Engineer: How does a nanobody grip a largely helical surface where acidic side chains, costly to strip of water, lie beside aromatic and aliphatic ones? The target is a YkgJ family cysteine cluster protein from Cyanobacteriota.

Target sequence: MATWQCVKQCGACCHLDPADRPDLGEYLSSEELMLYLSMVGEDGWCINFDHNTRQCQIYDDRPRFCRVQPDIFQDMYGIEADEVNDFAIDCCRQQIEGVYGDRSLEMLRFDREIGL

Starting nanobody: EVQLVESGGGLVQAGGSLRLSCAASGFTFRLYPMGWYRQAPGKQRVVVASIYSSGSARYPDSVKGRFTISRDNAKNTVYLQMNSLKPEDTAVYYCAKSDPRTLFFIKHWGQGTQVTVSS

Co-folded model of the target and the binder:
């Protein structure tokens, strides 16, 4: 059974380009949307993402929309608690595809780490 | 371009079975959750089965135990096996591709296939 994990040095979730996410306002509050947009760098990447280390510089203090947690996912997306694992896997795989490609090393590493 | 083509609908007597197929193209099929929806005349389109990229499936109570969704990533095809059909299952059935990042609003739909269950 595949089990979601945050794969270190992946970076896909830090690619925030709003052009790829046209419905942000449907699941973020006005305050959260303002915060989200303030984090988007000129290149579409989060200003807190360190490209050299491929890590978020504020990982332990991330906004809730950057966290994979059951209560947050249930609140933001309305999914059942027993769906969070599969939903998070699909979200991450979609994001990795969009940023790096479906045959990328990042996809292979993610799939291996979650037991696929 | 994303294309979803449903097939396998038809007329069946109550208690009978049908198997719907949805051929998908234009996207990396194995990475996307897929679903089956239905719309009876004058009603809203509602989900009857969904399947994540992992193969994990979900069903509303109205069809649980009677309908089974499955996927074949080698053939880019999703299936709906419908057993013990009832007249209330009569509807147009649609295949859907979902994008979890935009799950609430952006779905790609097929053209639908009619299922009619006679009493």
């Amino acid at each position: 059974m595949a089990t979601w994990q945050c794969v270190k040095q992946c970076g896909a979730c830090c690619h925030l380009d709003p052009a790829d996410r046209p419905d942000l306002g449907e699941y973020l509050s006005s305050e959260e949307l303002m915060l989200y947009l303030s984090m988007v760098g000129e290149d579409g990447w989060c200003i807190n993402f360190d490209h050299n280390t491929r890590q978020c510089q504020i990982y332990d203090d991330r906004p809730r929309f950057c966290r994979v947690q059951p209560d947050i996912f249930q609140d933001m997306y309305g999914i059942e608690a027993d769906e969070v694992n599969d939903f998070a896997i699909d979200c991450c795989r979609q994001q990795i595809e969009g940023v790096y490609g479906d045959r990328s090393l990042e996809m292979l590493r993610f799939d291996r780490e979650i037991g696929l | 371009e994303v294309q979803l083509v449903e097939s396998g609908g038809g007329l069946v007597q109550a208690g009978g079975s049908l198997r719907l197929s949805c051929a998908a193209s234009g996207f990396t099929f194995r990475l996307y959750p897929m679903g089956w929806y239905r719309q009876a005349p004058g009603k809203q389109r509602v989900v009857v089965a969904s399947i994540y990229s992992s193969g994990s499936a979900r069903y509303p109570d109205s069809v649980k135990g009677r309908f089974t969704i499955s996927r074949d990533n080698a053939k880019n095809t999703v299936y709906l096996q419908m057993n013990s059909l009832k007249p209330e299952d009569t509807a147009v059935y649609y295949c859907a591709k979902s994008d979890p990042r935009t799950l609430f609003f952006i779905k790609h739909w097929g053209q639908g296939t009619q299922v009619t269950v006679s009493s």

Analyst: It needs hydrogen-bond partners for the acids it covers and a close fit against the nonpolar groups. Every effect on binding described here comes from computation rather than experiment, as does every structure. Numbering runs sequentially along each chain, not by an antibody scheme.

Engineer: What happens with T28K in CDR1, plus R101W and F105Y in CDR3?

Analyst: This variant is expected to reduce affinity greatly. In the starting binder, Thr28 hydrogen-bonds to target Glu97 and Asp102, Arg101 to target Gln95, and Phe105 rests against target Glu26. No reliable complex emerges for the variant, and the blame cannot be assigned to one replacement.

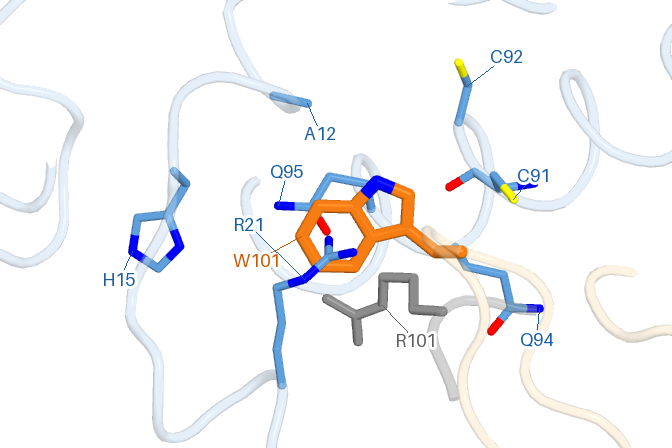
R101W overlaid on the earlier pose near target Arg21, Gln94 and Gln95, with the old side chain gray, the new one orange and target residues blue. Throughout, dashed lines are the polar contacts of just the one model drawn; the discussion ignores those that don't recur across predictions.

Engineer: And S53N, in CDR2?

Analyst: A large reduction in affinity is expected. Binder Ser53 hydrogen-bonds to target Asp90 through both side chain and backbone. Asparagine can also donate hydrogen bonds, but its longer amide may not fit there. That is an inference, since the variant has no dependable pose.

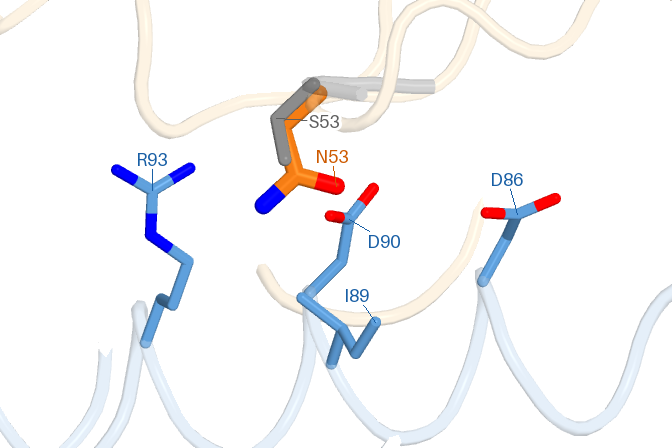
S53N overlaid on the earlier pose, with target Asp86, Ile89, Asp90 and Arg93.

Engineer: What about S53G?

Analyst: It too is expected to reduce affinity sharply, with no trustworthy placement of the binder. Bulk cannot be the explanation here. Glycine removes the hydroxyl that engages target Asp90 and makes the backbone more flexible, and either could matter.

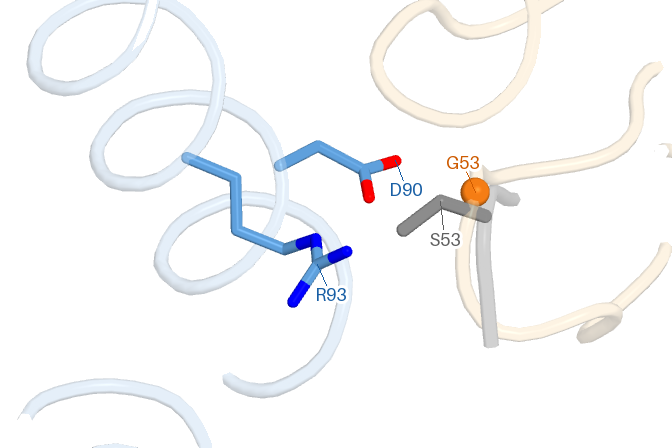
S53G beside target Asp90 and Arg93.

Engineer: Suppose CDR2 takes S53I, S54F and R58I together.

Analyst: Expected affinity falls steeply. The replacements remove the hydroxyls that bond to target Asp90 and Asp86, along with the charge that pairs with target Glu83. Covering acids with nonpolar groups is plausibly costly, though the pose is too uncertain to show it.

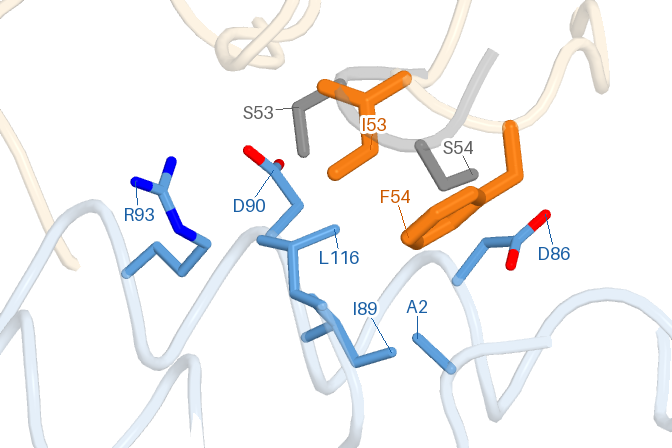
S53I and S54F among target Asp86, Ile89, Asp90 and Arg93.

Engineer: How does L31D in CDR1 fare?

Analyst: It is expected to reduce affinity greatly, so the starting design remains the running best. Binder Leu31 lies against target Arg93, Glu97 and Met107. No credible pose results with aspartate, which probably sacrifices that packing while bringing a negative charge near Glu97.

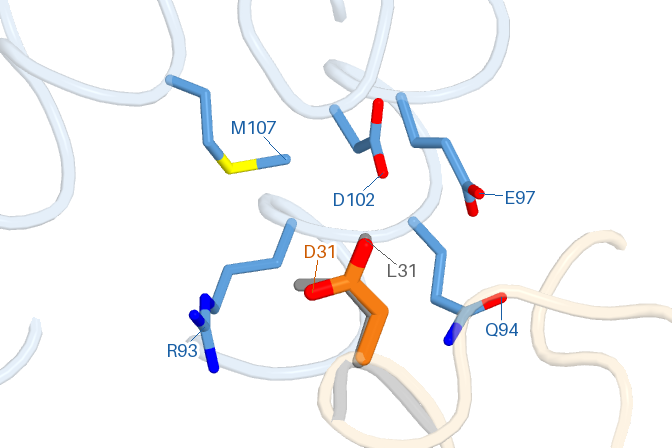
L31D overlaid on the earlier pose, with target Arg93, Gln94, Glu97 and Met107.

Engineer: What does F104Y do in CDR3?

Analyst: It is expected to enhance affinity greatly, and the variant becomes the running best. Binder Phe104 only grazes target Tyr27 and Tyr77, whereas Tyr104 packs against Tyr27. Binder Tyr52 also shifts its packing from target Asp90 to Glu83. The more polar ring may seat better, but no hydrogen bond from its hydroxyl appears to explain so large a gain.

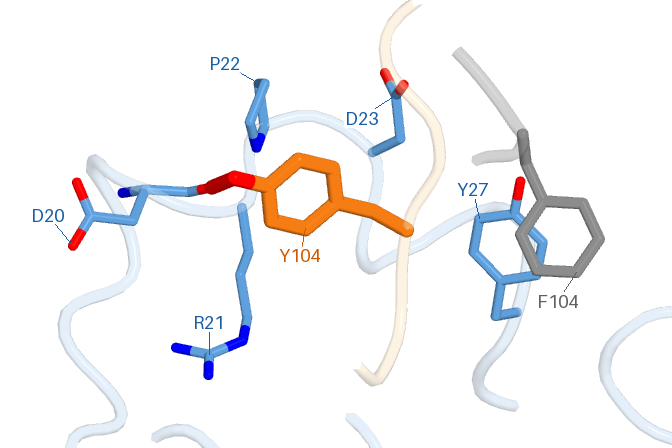
F104Y, with the old binder overlaid on the new pose, near target Arg21, Pro22 and Tyr27.

Engineer: With Tyr104 in place, what about T28Y?

Analyst: The prediction is a large reduction in affinity. Tyrosine still touches target Glu97 and Asp102 but loses threonine's hydrogen bonds to them. Binder Tyr32 also loses its bond to Glu97, and Tyr104 its packing against target Tyr27. A small hydroxyl-bearing residue seems to suit these acids better.

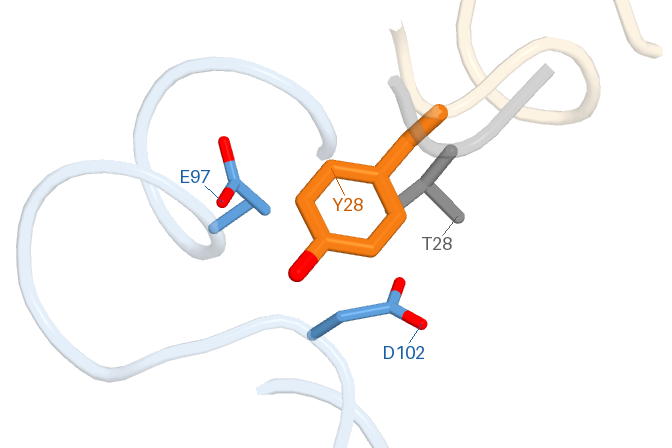
T28Y beside target Glu97 and Asp102.

Engineer: And R30Y in CDR1, combined with S53H and R58N?

Analyst: Together they are expected to reduce affinity severely, and the binding pose is unresolved. Replacing binder Arg30 removes a like charge near target Arg93, but the variant also gives up the Ser53 hydroxyl and Arg58's salt bridges to target Asp82 and Glu83. Position 53 is a reasonable suspect, though it is not isolated here.

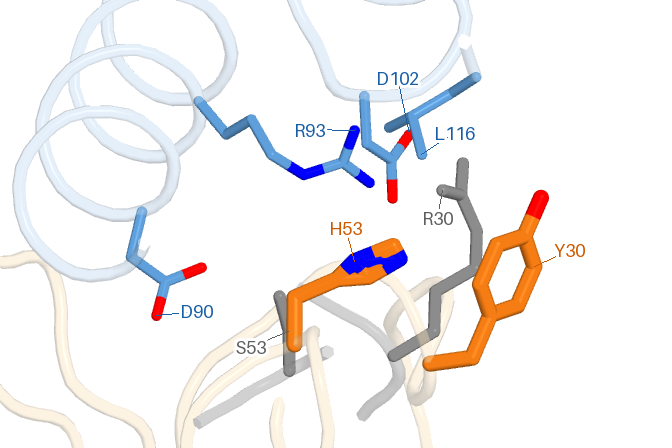
S53H and R30Y with target Asp90, Arg93 and Asp102.

Engineer: What comes of P100I, in CDR3?

Analyst: This replacement is expected to enhance affinity and is carried forward. Like proline, isoleucine contacts target Phe87, Asp90 and Cys91, but packing against Gln94 gives way to a backbone hydrogen bond. Releasing the backbone from proline's ring may allow that bond while preserving nonpolar contact. The gain comes even though binder Tyr104 loses its packing against target Tyr27.

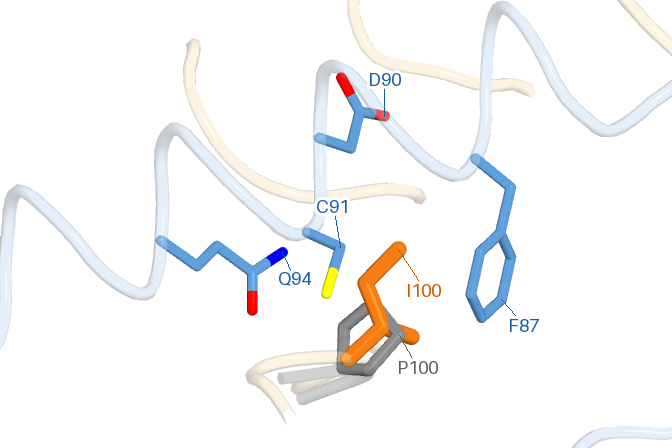
P100I among target Phe87, Asp90, Cys91 and Gln94.

Engineer: How about Y52F in CDR2?

Analyst: Reduced affinity is expected. The ring still lies against target Glu83, Asp86 and Phe87, but the hydrogen bond to Glu83 disappears with the hydroxyl. New contacts from binder Arg58 and Leu103 apparently do not compensate, so Tyr52 stays.

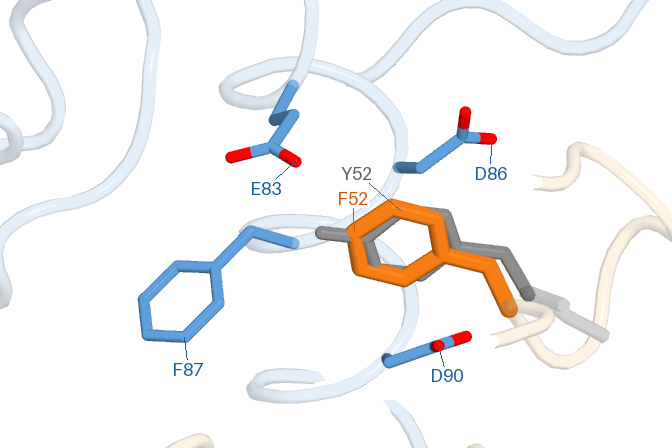
Y52F with target Glu83, Asp86, Phe87 and Asp90.

Engineer: What if S54T in CDR2 is paired with T102P in CDR3?

Analyst: The pair is expected to enhance affinity and joins the running best. Binder Thr54 keeps the hydrogen bond to target Asp86 and adds packing against Asp86 and Ile89. Binder Pro102 keeps a backbone bond to target Arg21 and adds contact with Cys91 and Gln95. Elsewhere, Ser53 gains a bond to target Arg93, while Arg101 stops packing against Gln95. Either replacement could be responsible.

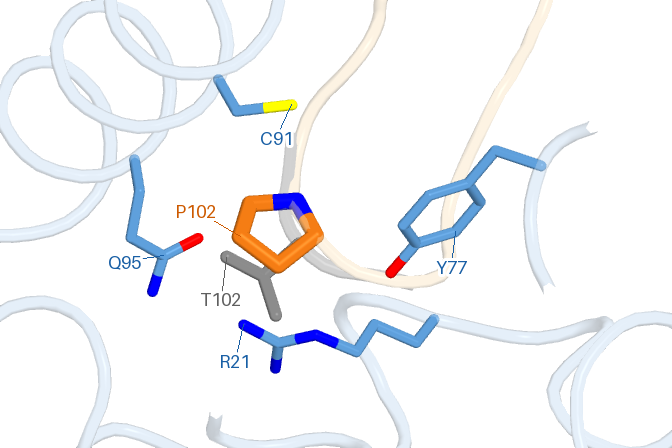
T102P near target Arg21, Tyr77, Cys91 and Gln95.

Engineer: And S53T with S56T, both in CDR2?

Analyst: Expected affinity is essentially unchanged, so both serines stay. Binder Thr53 preserves the bonds to target Asp90 and Arg93, and Thr56 the bond to target Asp86, each with added packing. This suggests that position 53 accepts an extra methyl group provided the hydroxyl remains.

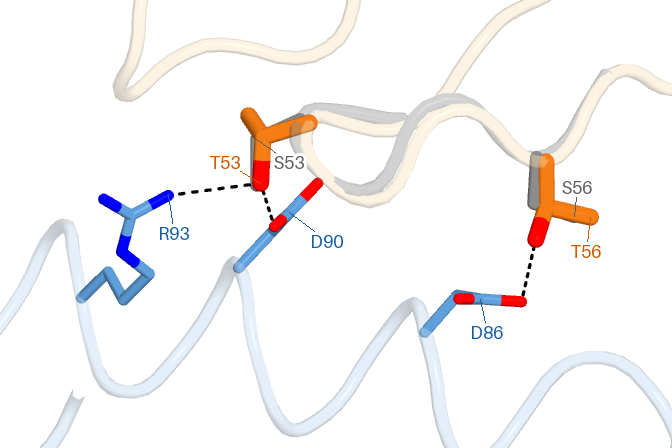
S53T and S56T beside target Asp86, Asp90 and Arg93.

Engineer: What is the effect of T54K?

Analyst: It is expected to leave affinity about the same, and is not kept. Lysine gives up the hydrogen bond to target Asp86 and the packing against Asp86 and Ile89, reaching target Leu116 instead. Some CDR3 contacts shift too. The hydrogen bond from position 54 therefore looks replaceable.

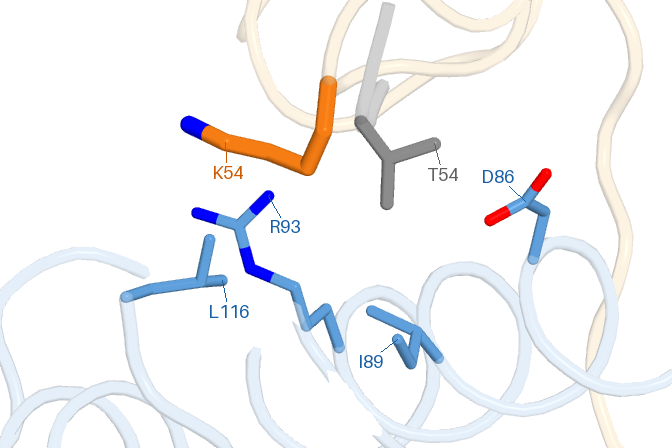
T54K with target Asp86, Ile89, Arg93 and Leu116.

Engineer: Take Y32D in CDR1 together with F105I.

Analyst: Predicted affinity holds steady, and the running best stands. Binder Asp32 trades tyrosine's packing and its bond to target Glu97 for a bond to target Gln94, while sitting near Glu97's like charge. Binder Ile105 retains the contacts that phenylalanine now makes with target Tyr27, Tyr77 and Phe87. Neither ring seems essential, although opposing effects could cancel.

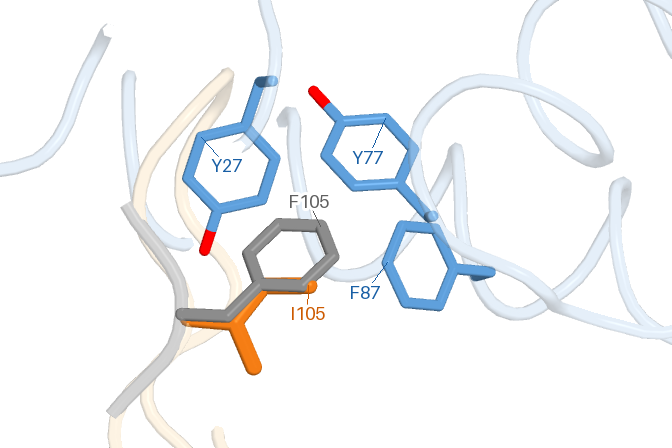
F105I against target Tyr27, Tyr77 and Phe87.

Engineer: What about R58K?

Analyst: No appreciable change in affinity is expected. Binder Arg58 forms salt bridges with target Glu80, Asp82 and Glu83, while lysine keeps the bridge to Asp82 and still touches Glu83. A positive charge near this acidic cluster may be enough. Arginine is retained.

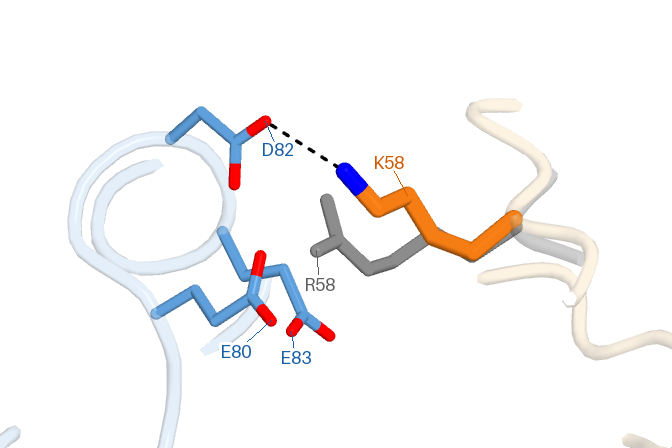
R58K near target Glu80, Asp82 and Glu83.

Engineer: And Y32S alone?

Analyst: Affinity is expected to stay much the same. Serine loses the bond to target Glu97 and only brushes Gln94, while contacts elsewhere rearrange, with binder Leu31 reaching target Asp102. Tyr32 remains in the running best, but it seems to contribute less than its contacts suggest.

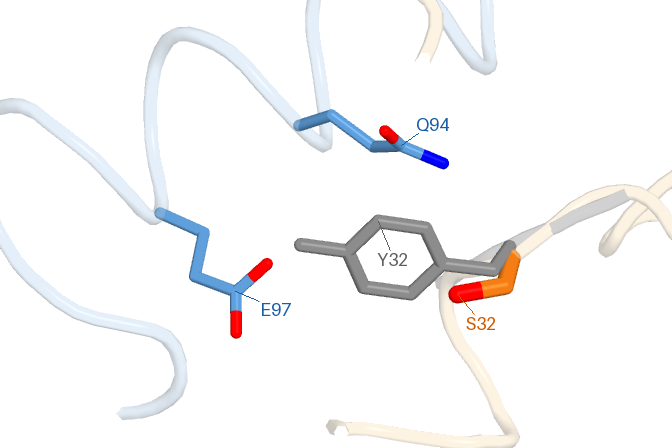
Y32S beside target Gln94 and Glu97.

Engineer: How does Y52H compare?

Analyst: It is expected to reduce affinity greatly. Histidine hydrogen-bonds to target Glu83 and Asp90 but loses tyrosine's contact with Phe87. Binder Phe105 also loses its hold on target Tyr27, and Thr28 its bond to target Asp102. Taken with Y52F, this suggests that the position needs both the larger ring and its hydroxyl.

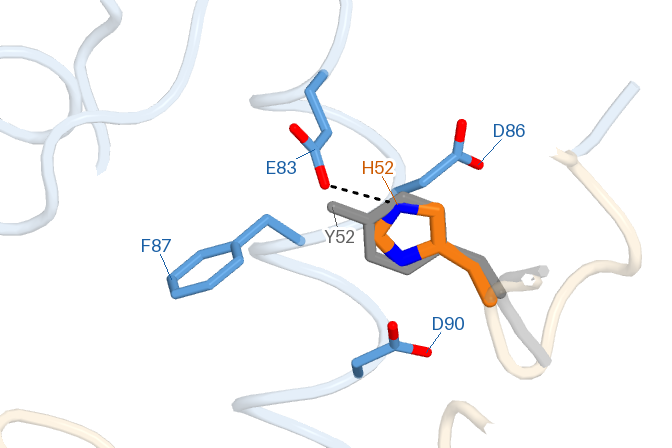
Y52H with target Glu83, Asp86, Phe87 and Asp90.

Engineer: What happens with P33M in CDR1, alongside T54I and F105Y?

Analyst: The combination is expected to enhance affinity and becomes the running best. Binder Met33 exchanges packing against target Asp90 for a backbone hydrogen bond to it. Binder Ile54 loses the bond to target Asp86 but extends its packing from Asp86 and Ile89 to Ala2 and Leu116. Tyr105 keeps phenylalanine's contacts. The new backbone bond and broader packing are plausible contributors, but no replacement is tested alone.

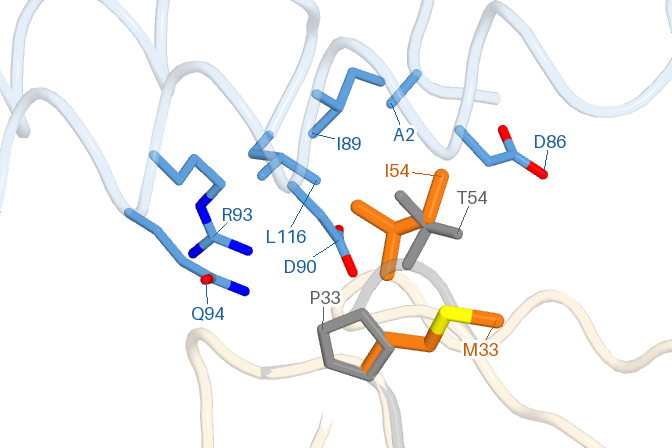
T54I and P33M among target Ala2, Asp86, Ile89, Asp90 and Leu116.

Engineer: Which design is best overall?

Analyst: That variant, which carries P33M, S54I, P100I, T102P, F104Y and F105Y relative to the start. Together they are expected to enhance affinity greatly, and the interface is predicted with confidence.

Final sequence: EVQLVESGGGLVQAGGSLRLSCAASGFTFRLYMMGWYRQAPGKQRVVVASIYSIGSARYPDSVKGRFTISRDNAKNTVYLQMNSLKPEDTAVYYCAKSDIRPLYYIKHWGQGTQVTVSS

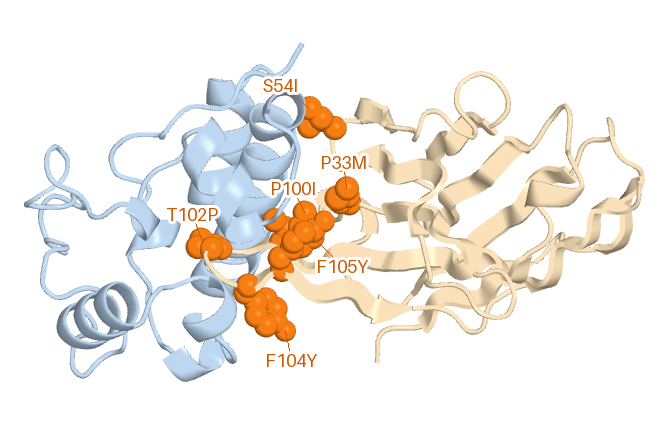
The whole final complex, with the target pale blue, the binder pale orange and side chains that differ from the start as orange spheres.

Engineer: So what does this target want from a binder?

Analyst: Along the target's acidic helix, the predictions favor precisely placed hydroxyls: tyrosine at binder position 52, spanning target Glu83 and Phe87, and serine or threonine at 53, facing target Asp90. Arginine or lysine serves at 58. In CDR1, they favor Thr28 beside target Glu97 and Asp102, and nonpolar Leu31 against target Met107.

In CDR3, the best-supported choices are Tyr104 and Ile100, each favored as a single replacement. The binder's Met33, Ile54, Pro102 and Tyr105 are supported only in combinations, and positions 32, 54 and 105 tolerate some variety. The predictions argue against losing the small hydroxyl side chain at 53, putting aspartate at 31 or tyrosine at 28, and giving up either the hydroxyl or the six-membered ring at 52.